The target was the transcriptional regulatory protein TdiR from Alphaproteobacteria, possibly a single domain of it: MSETSIIAIVDDDLAIREALDDLIRSLGYESLLFASAEEFLRFQPRSSVSCMVVDVKMSGLSGIELQRRLNQEADRPPMIFMTSYHDDRTRAAAMDGGALAFLGKPVDLGKLIRCIEEAMQP

The starting design was a minibinder of 66 residues: SESMSPEEIQRMVDELVPEMERWMREQGASMREVVFRVEERIPGLENDTKMYIMAAVLRRLRRRFQ

The predicted pose of the binder on its target:
């Protein structure tokens, strides 16, 4: 019973999604890429996702709005946020909603790797 | 943080890729081990530059080991 853990990437910037895909797959995980919160919400089974890396500011639903929608579900995956808009209120909302981390863009590569590895520890 | 020219960035990628490839091929290093080794080799650079270098190295290695 060996199963590769899945990390979902939700970000509307193609270059960011591709860079994270390369990184995450090289760490030994499977990645699924979503260009919007709405696209992720249509994905099933969402319970198969072990962790999410989510942009806060996107076209359509924001990452914070996505978090609120998922918090209505019994089994929300752990969420790591990334954002260019790194204000205290947005950070507080994310952390109050149960986020594992809230990282500023451009993201510190080492910090992102550590956050992912911590999220994926059994 | 340090700013590197595009030429310096490309040179670093061009140096790292064959070094990591030899490590993988000759000593059995995994792609995971490569991630950690490359991250250790690029301290002090701007965050965008680090992400670019890492992505470029990993992309080129993945093509060689598909």
């Amino acid at each position: 019973m060996s199963e590769t853990s899945i990390i979902a990437i939700v970000d509307d910037d193609l270059a960011i999604r591709e860079a994270l895909d390369d990184l995450i797959r090289s760490l030994g995980y499977e990645s699924l890429l979503f260009a919007s919160a709405e696209e992720f919400l249509r994905f099933q089974p969402r319970s198969s996702v072990s962790c999410m890396v989510v942009d806060v500011k996107m076209s359509g639903l924001s990452g914070i709005e996505l978090q609120r929608r998922l918090n209505q579900e019994a089994d929300r995956p752990p969420m790591i946020f990334m954002t260019s808009y790194h204000d205290d209120r947005t950070r507080a909302a994310a952390m109050d909603g149960g986020a594992l981390a809230f990282l500023g863009k451009p993201v510190d590569l080492g910090k992102l790797i550590r956050c992912i590895e911590e999220a994926m520890q059994p | 943080s340090e700013s590197m020219s595009p030429e310096e960035i490309q040179r670093m990628v061009d140096e790292l890729v064959p070094e990591m490839e030899r490590w993988m091929r000759e000593q059995g290093a995994s792609m995971r081990e490569v991630v950690f080794r490359v991250e250790e080799r690029i301290p002090g650079l701007e965050n965008d530059t680090k992400m670019y270098i890492m992505a470029a190295v990993l992309r080129r290695l993945r093509r060689r080991f598909q």

The site on the target was largely helical. It offered a nonpolar surface that included A19, L23, L27, L109 and I113, next to a loop at P106, V107 and D108, with polar groups supplied by D22, S26 and E117. The binder met it with helices 2 and 3.

All structures and binding outcomes described here came from computation, not from measurement. Each mutant was built on and compared with the template, meaning the best design up to that point.

## Mutant 1: R32H

R32, in binder helix 2, lay against target L27, hydrogen-bonded to its backbone and formed a salt bridge with E117. Its own backbone bonded to that of target S26. With histidine here, the design was predicted to bind far more weakly. No reliable pose emerged, so the reason had to be inferred: histidine, shorter and mostly uncharged, probably could not stand in for arginine's reach and charge.

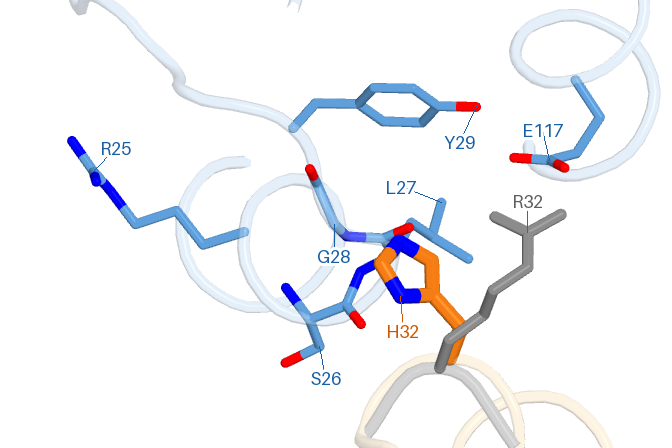
R32H overlaid on the template's pose near target S26, L27 and E117, with the old side chain gray, the new one orange and target residues blue. These views use one predicted model apiece and draw its polar contacts as dashes; the discussion ignores those that don't recur across predictions.

## Mutant 2: E39L

E39, also in binder helix 2, rested on target L109 and G110. Leucine was predicted to be helpful, and this mutant became the template. L39 touched L109, while binder V35 lost contact with target S26 and binder F36 with E117. The gain probably came from putting a hydrocarbon against L109 in place of a carboxylate, which is costly to shield from water.

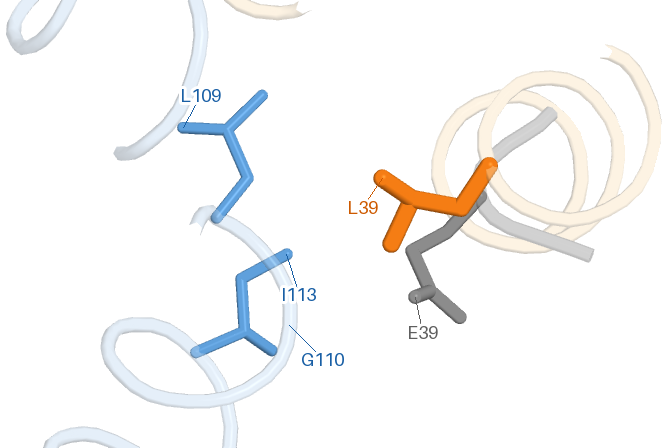
E39L beside target L109, G110 and I113.

## Mutant 3: L58N

In binder helix 3, L58 sat against target D22, L23 and S26. The replacement was predicted to be severely damaging, and the binder could not be placed with confidence. Asparagine is close to leucine in size but polar, so it likely made a poor partner for L23.

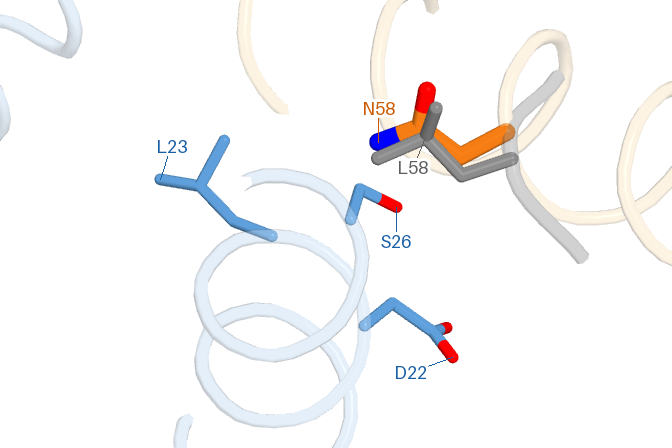
L58N with target D22, L23 and S26.

## Mutant 4: D48I+R62N

Both positions lay in binder helix 3. D48 touched target P106, while R62 leaned on D22, salt-bridged to it and hydrogen-bonded to its backbone. Much weaker binding was predicted for the pair. I48 still touched P106, but N62 left D22 for contact and a hydrogen bond with target S26. Other contacts shifted too, and binder R32 lost its backbone bond to S26. The missing salt bridge was a plausible cause, although the two replacements were not separated.

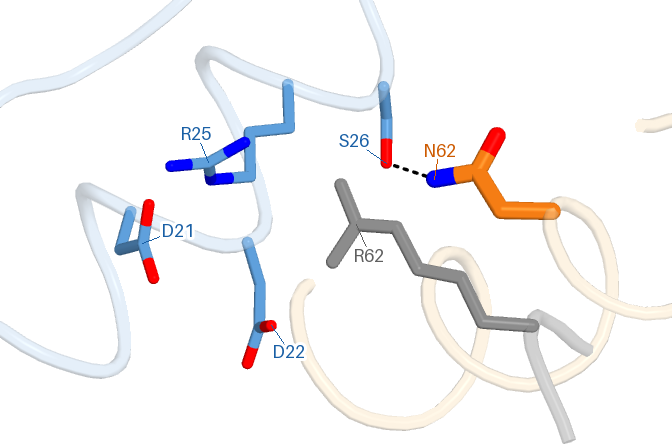
R62N among target D21, D22, R25 and S26.

## Mutant 5: N47K

N47, in binder helix 3, lay along target P106, V107 and D108 and hydrogen-bonded to the P106 backbone. Lysine was predicted to be harmless but brought no clear gain, so the template kept N47. K47 touched the same loop residues without the hydrogen bond, suggesting that this bond was dispensable.

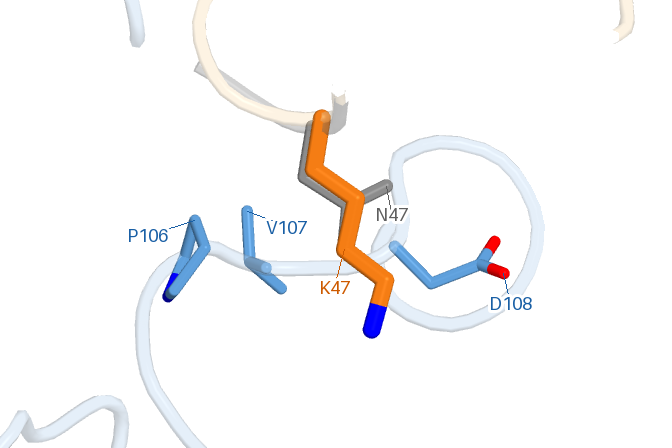
N47K at target P106, V107 and D108.

## Mutant 6: R59I+R62T

R59 and R62, a turn apart in binder helix 3, both formed salt bridges with target D22, and R62 also bonded to its backbone. This mutant was predicted to bind far more weakly. It had no trustworthy pose, but removing both positive charges presumably left D22 without a partner.

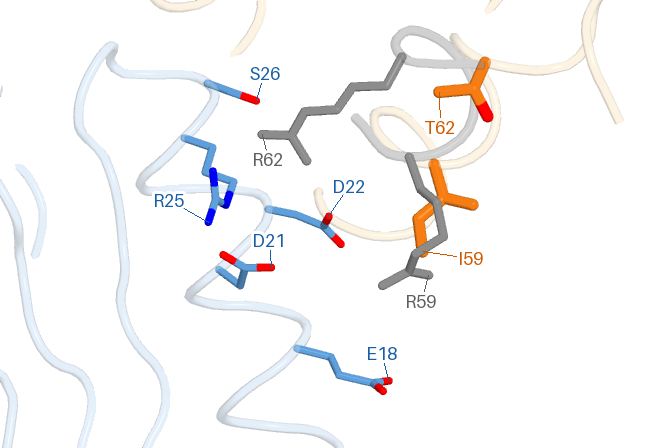
R59I+R62T superimposed on the template's pose, near target E18, D22, R25 and S26.

## Mutant 7: R32Y+R62Y

Tyrosines replaced binder R32, which engaged target S26, L27 and E117, and binder R62, which engaged D22. The combination was predicted to be very harmful. The binder's placement was uncertain, leaving no new contacts to interpret. Tyrosine can donate a hydrogen bond but has no positive charge, so the loss of either salt bridge, or both, may have been responsible.

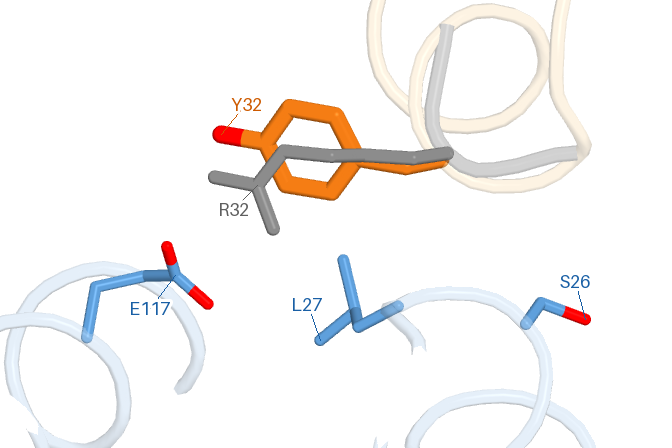
R32Y laid onto the template's pose beside target S26, L27 and E117.

## Mutant 8: M31S+V35F

In binder helix 2, M31 touched target S26, and V35 sat on L23 and L27. Together the replacements were predicted to be highly damaging. S31 only grazed S26 and L27, whereas F35 kept the valine's partners and also reached target L109, G110 and I113. Among other shifts, binder R32 lost its backbone bond to S26 and its packing against L27. The bulky ring may have pushed the helix out of position, though shortening M31 could also have mattered. Wider contact did not guarantee a better fit.

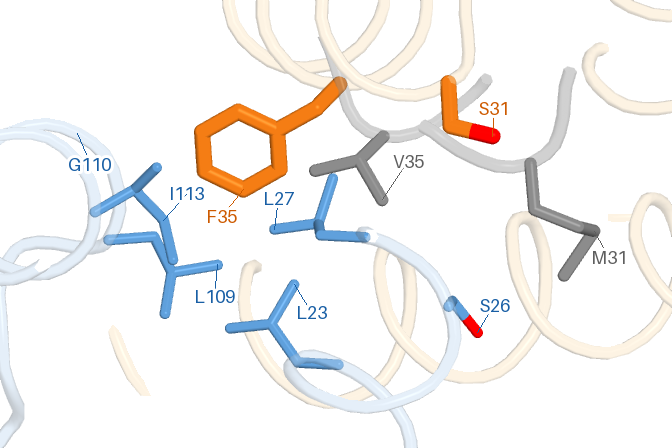
M31S+V35F with target L23, S26, L27, L109, G110 and I113.

## Mutant 9: F36D+N47K

F36, in binder helix 2, covered target L27 and I113, and N47 met the target loop from P106 to D108. The prediction was for much weaker binding. K47 stayed on the loop, but D36 found no lasting contact, and binder R32 and V35 no longer lay against L27. Since N47K alone had been tolerated, F36D was the likely cause: it took a ring off a nonpolar patch and offered a charge instead.

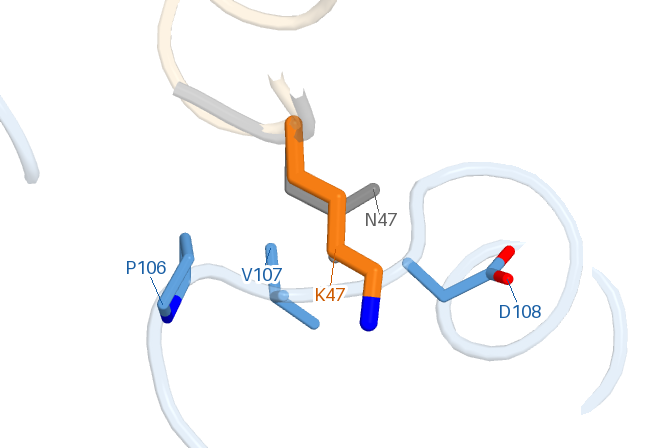
N47K next to target P106, V107 and D108.

## Mutant 10: R62D

This replacement reversed the charge of binder R62, a salt-bridge and hydrogen-bond partner of target D22. The mutant was predicted to bind far more weakly. D62 merely brushed target R25. A short acidic side chain could not reproduce the bonds to D22 and was probably repelled by it.

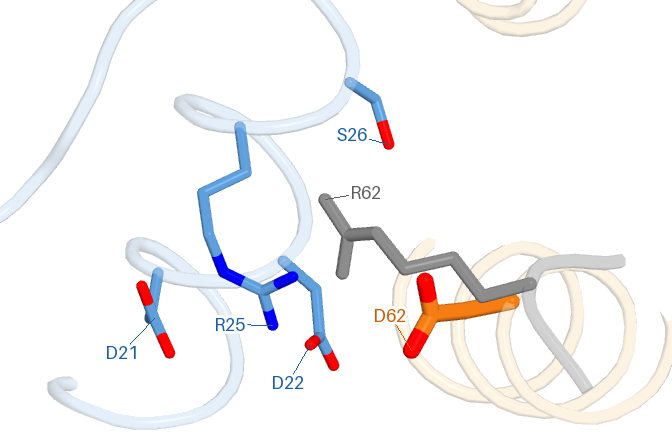
R62D near target D21, D22, R25 and S26.

## Mutant 11: R32L

Binder R32 combined packing against target L27 with polar bonds to S26, L27 and E117. Leucine in its place was predicted to be very harmful, and no dependable pose was found. Although leucine might suit L27, nonpolar contact was apparently no substitute for arginine's charged, hydrogen-bonding tip.

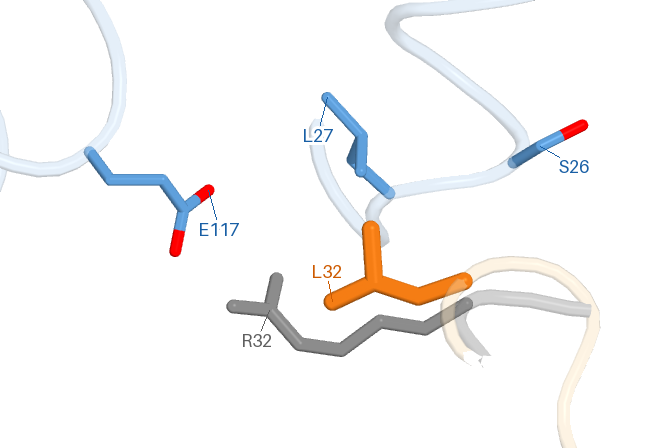
R32L overlaid on the template's pose, with target S26, L27 and E117.

## Mutant 12: R32H

Histidine again replaced binder R32, the partner of target S26, L27 and E117, now in the template carrying L39. The design was predicted to bind more weakly, though the drop was smaller than for mutant 1. This time a pose emerged, with H32 against L27 and hydrogen-bonded to E117. The salt bridge and the bonds to the target backbone were absent, which likely explained the loss.

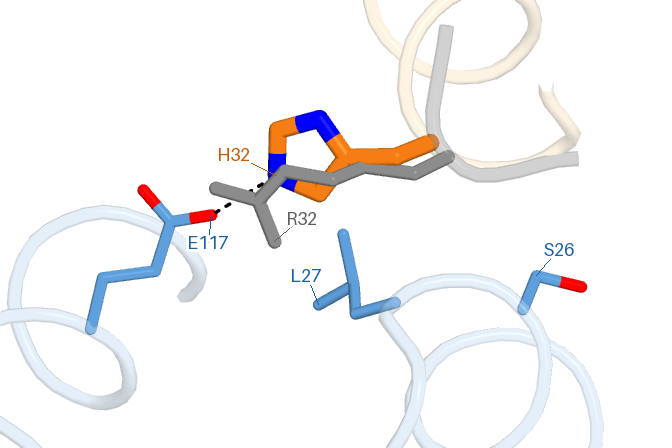
R32H beside target S26, L27 and E117.

## Mutant 13: M31W

Binder M31 touched only S26 on the target. Tryptophan was predicted to be damaging. W31 still met S26, and binder R32 gained packing against E117, but R32 lost its backbone bond to S26. Binder V35 also came off target L27, and N47 off D108. The large double ring may have disturbed how the binder was seated.

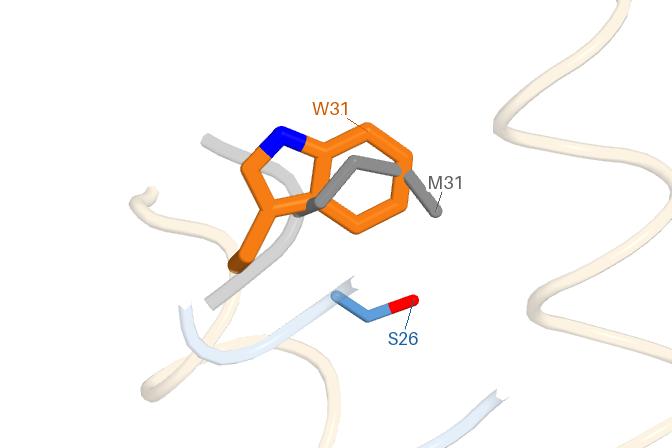
M31W at target S26.

## Mutant 14: M51F

M51, in binder helix 3, lay against target A19 and L109. With phenylalanine, the design was predicted to bind more tightly, and M51F joined E39L in the template. F51 kept those contacts and added target L20 and V107. The broad, rigid ring probably filled this nonpolar space more completely than methionine had.

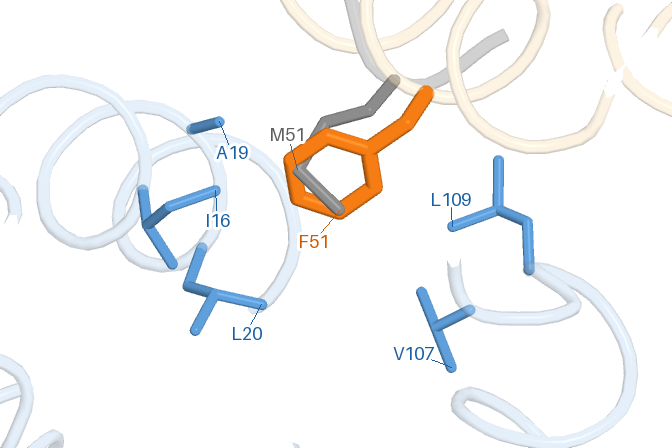
M51F among target I16, A19, L20, V107 and L109.

## Mutant 15: N47K

In the updated template, binder N47 still touched target P106, V107 and D108 and bonded to the P106 backbone. Lysine was predicted to be tolerated, with binding about unchanged, and it was not carried forward. As before, K47 kept the loop contacts and gave up a hydrogen bond that seemed to matter little.

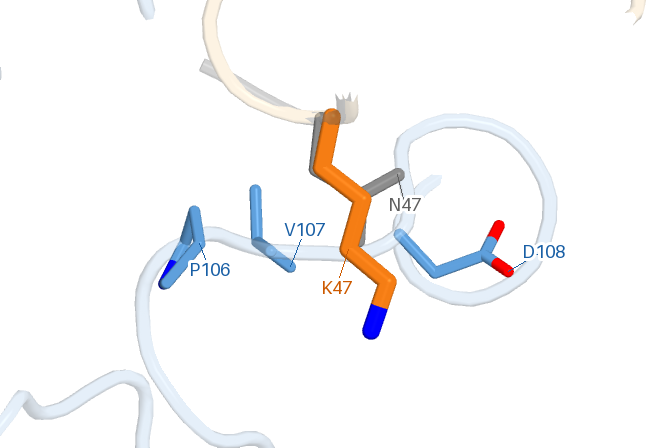
N47K alongside target P106, V107 and D108.

## Mutant 16: M31F+F36Y

In binder helix 2, M31 touched target S26, and F36 by now touched only I113. The pair was predicted to be advantageous, and both replacements entered the template. F31 and Y36 had the same partners as the residues they replaced, so the contacts did not explain the gain, and neither replacement could be credited alone.

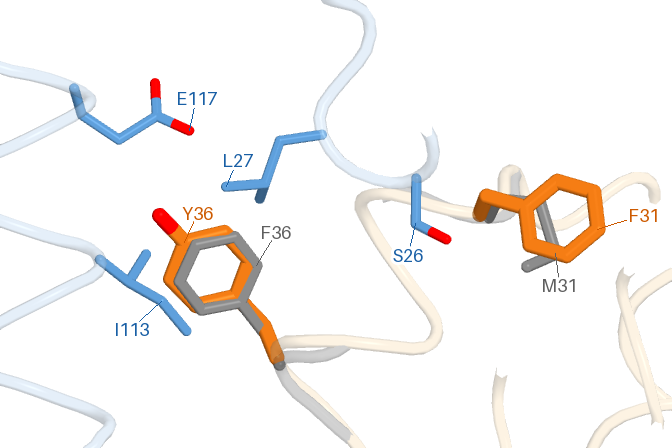
M31F+F36Y with target S26, L27, I113 and E117.

## The resulting design and its lessons

The best design overall carried M31F+F36Y+E39L+M51F. It was predicted to bind far more tightly than the starting design, through a confidently modelled interface.

Its sequence was: SESMSPEEIQRMVDELVPEMERWMREQGASFREVVYRVLERIPGLENDTKFYIMAAVLRRLRRRFQ

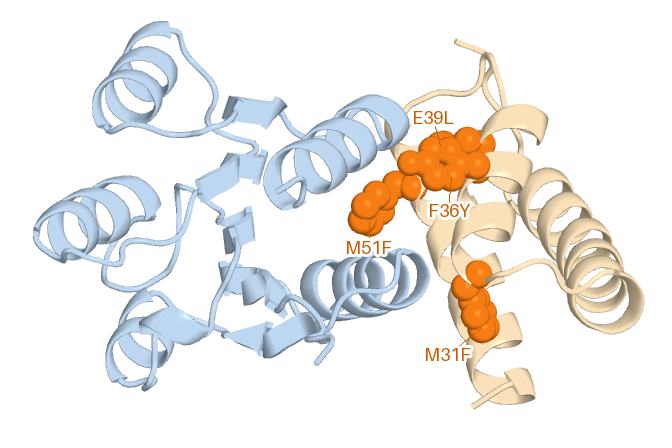
The whole final complex, with the target pale blue, the binder pale orange and the side chains that differ from the start as orange spheres.

The predictions favored nonpolar side chains across the hydrophobic part of the site. In the final design, binder L39 met target L109 and I113, F51 spanned A19, L20, V107 and L109, and V35 and L58 covered L23. Asparagine at binder position 58 was strongly disfavored, as was, by inference, aspartate at 36.

They also favored arginines facing the target's acidic residues. Binder R32 paired with E117 while holding the backbone of S26 and L27, R59 ended up bridging to E18 and D22, and R62 lay against D22 and R25 with a hydrogen bond to S26. Every mutant that removed one of these arginines was predicted to bind more weakly, although R59 was never replaced alone.

Binder position 47 accepted asparagine or lysine, and phenylalanine at 31 with tyrosine at 36 was favored as a pair. Bulk in helix 2 was not a general advantage, however, as M31W and M31S+V35F showed. The changes to avoid, according to the predictions, were removing the arginines, putting small polar or charged groups on the nonpolar surface, and unsettling the backbone contact between binder R32 and target S26.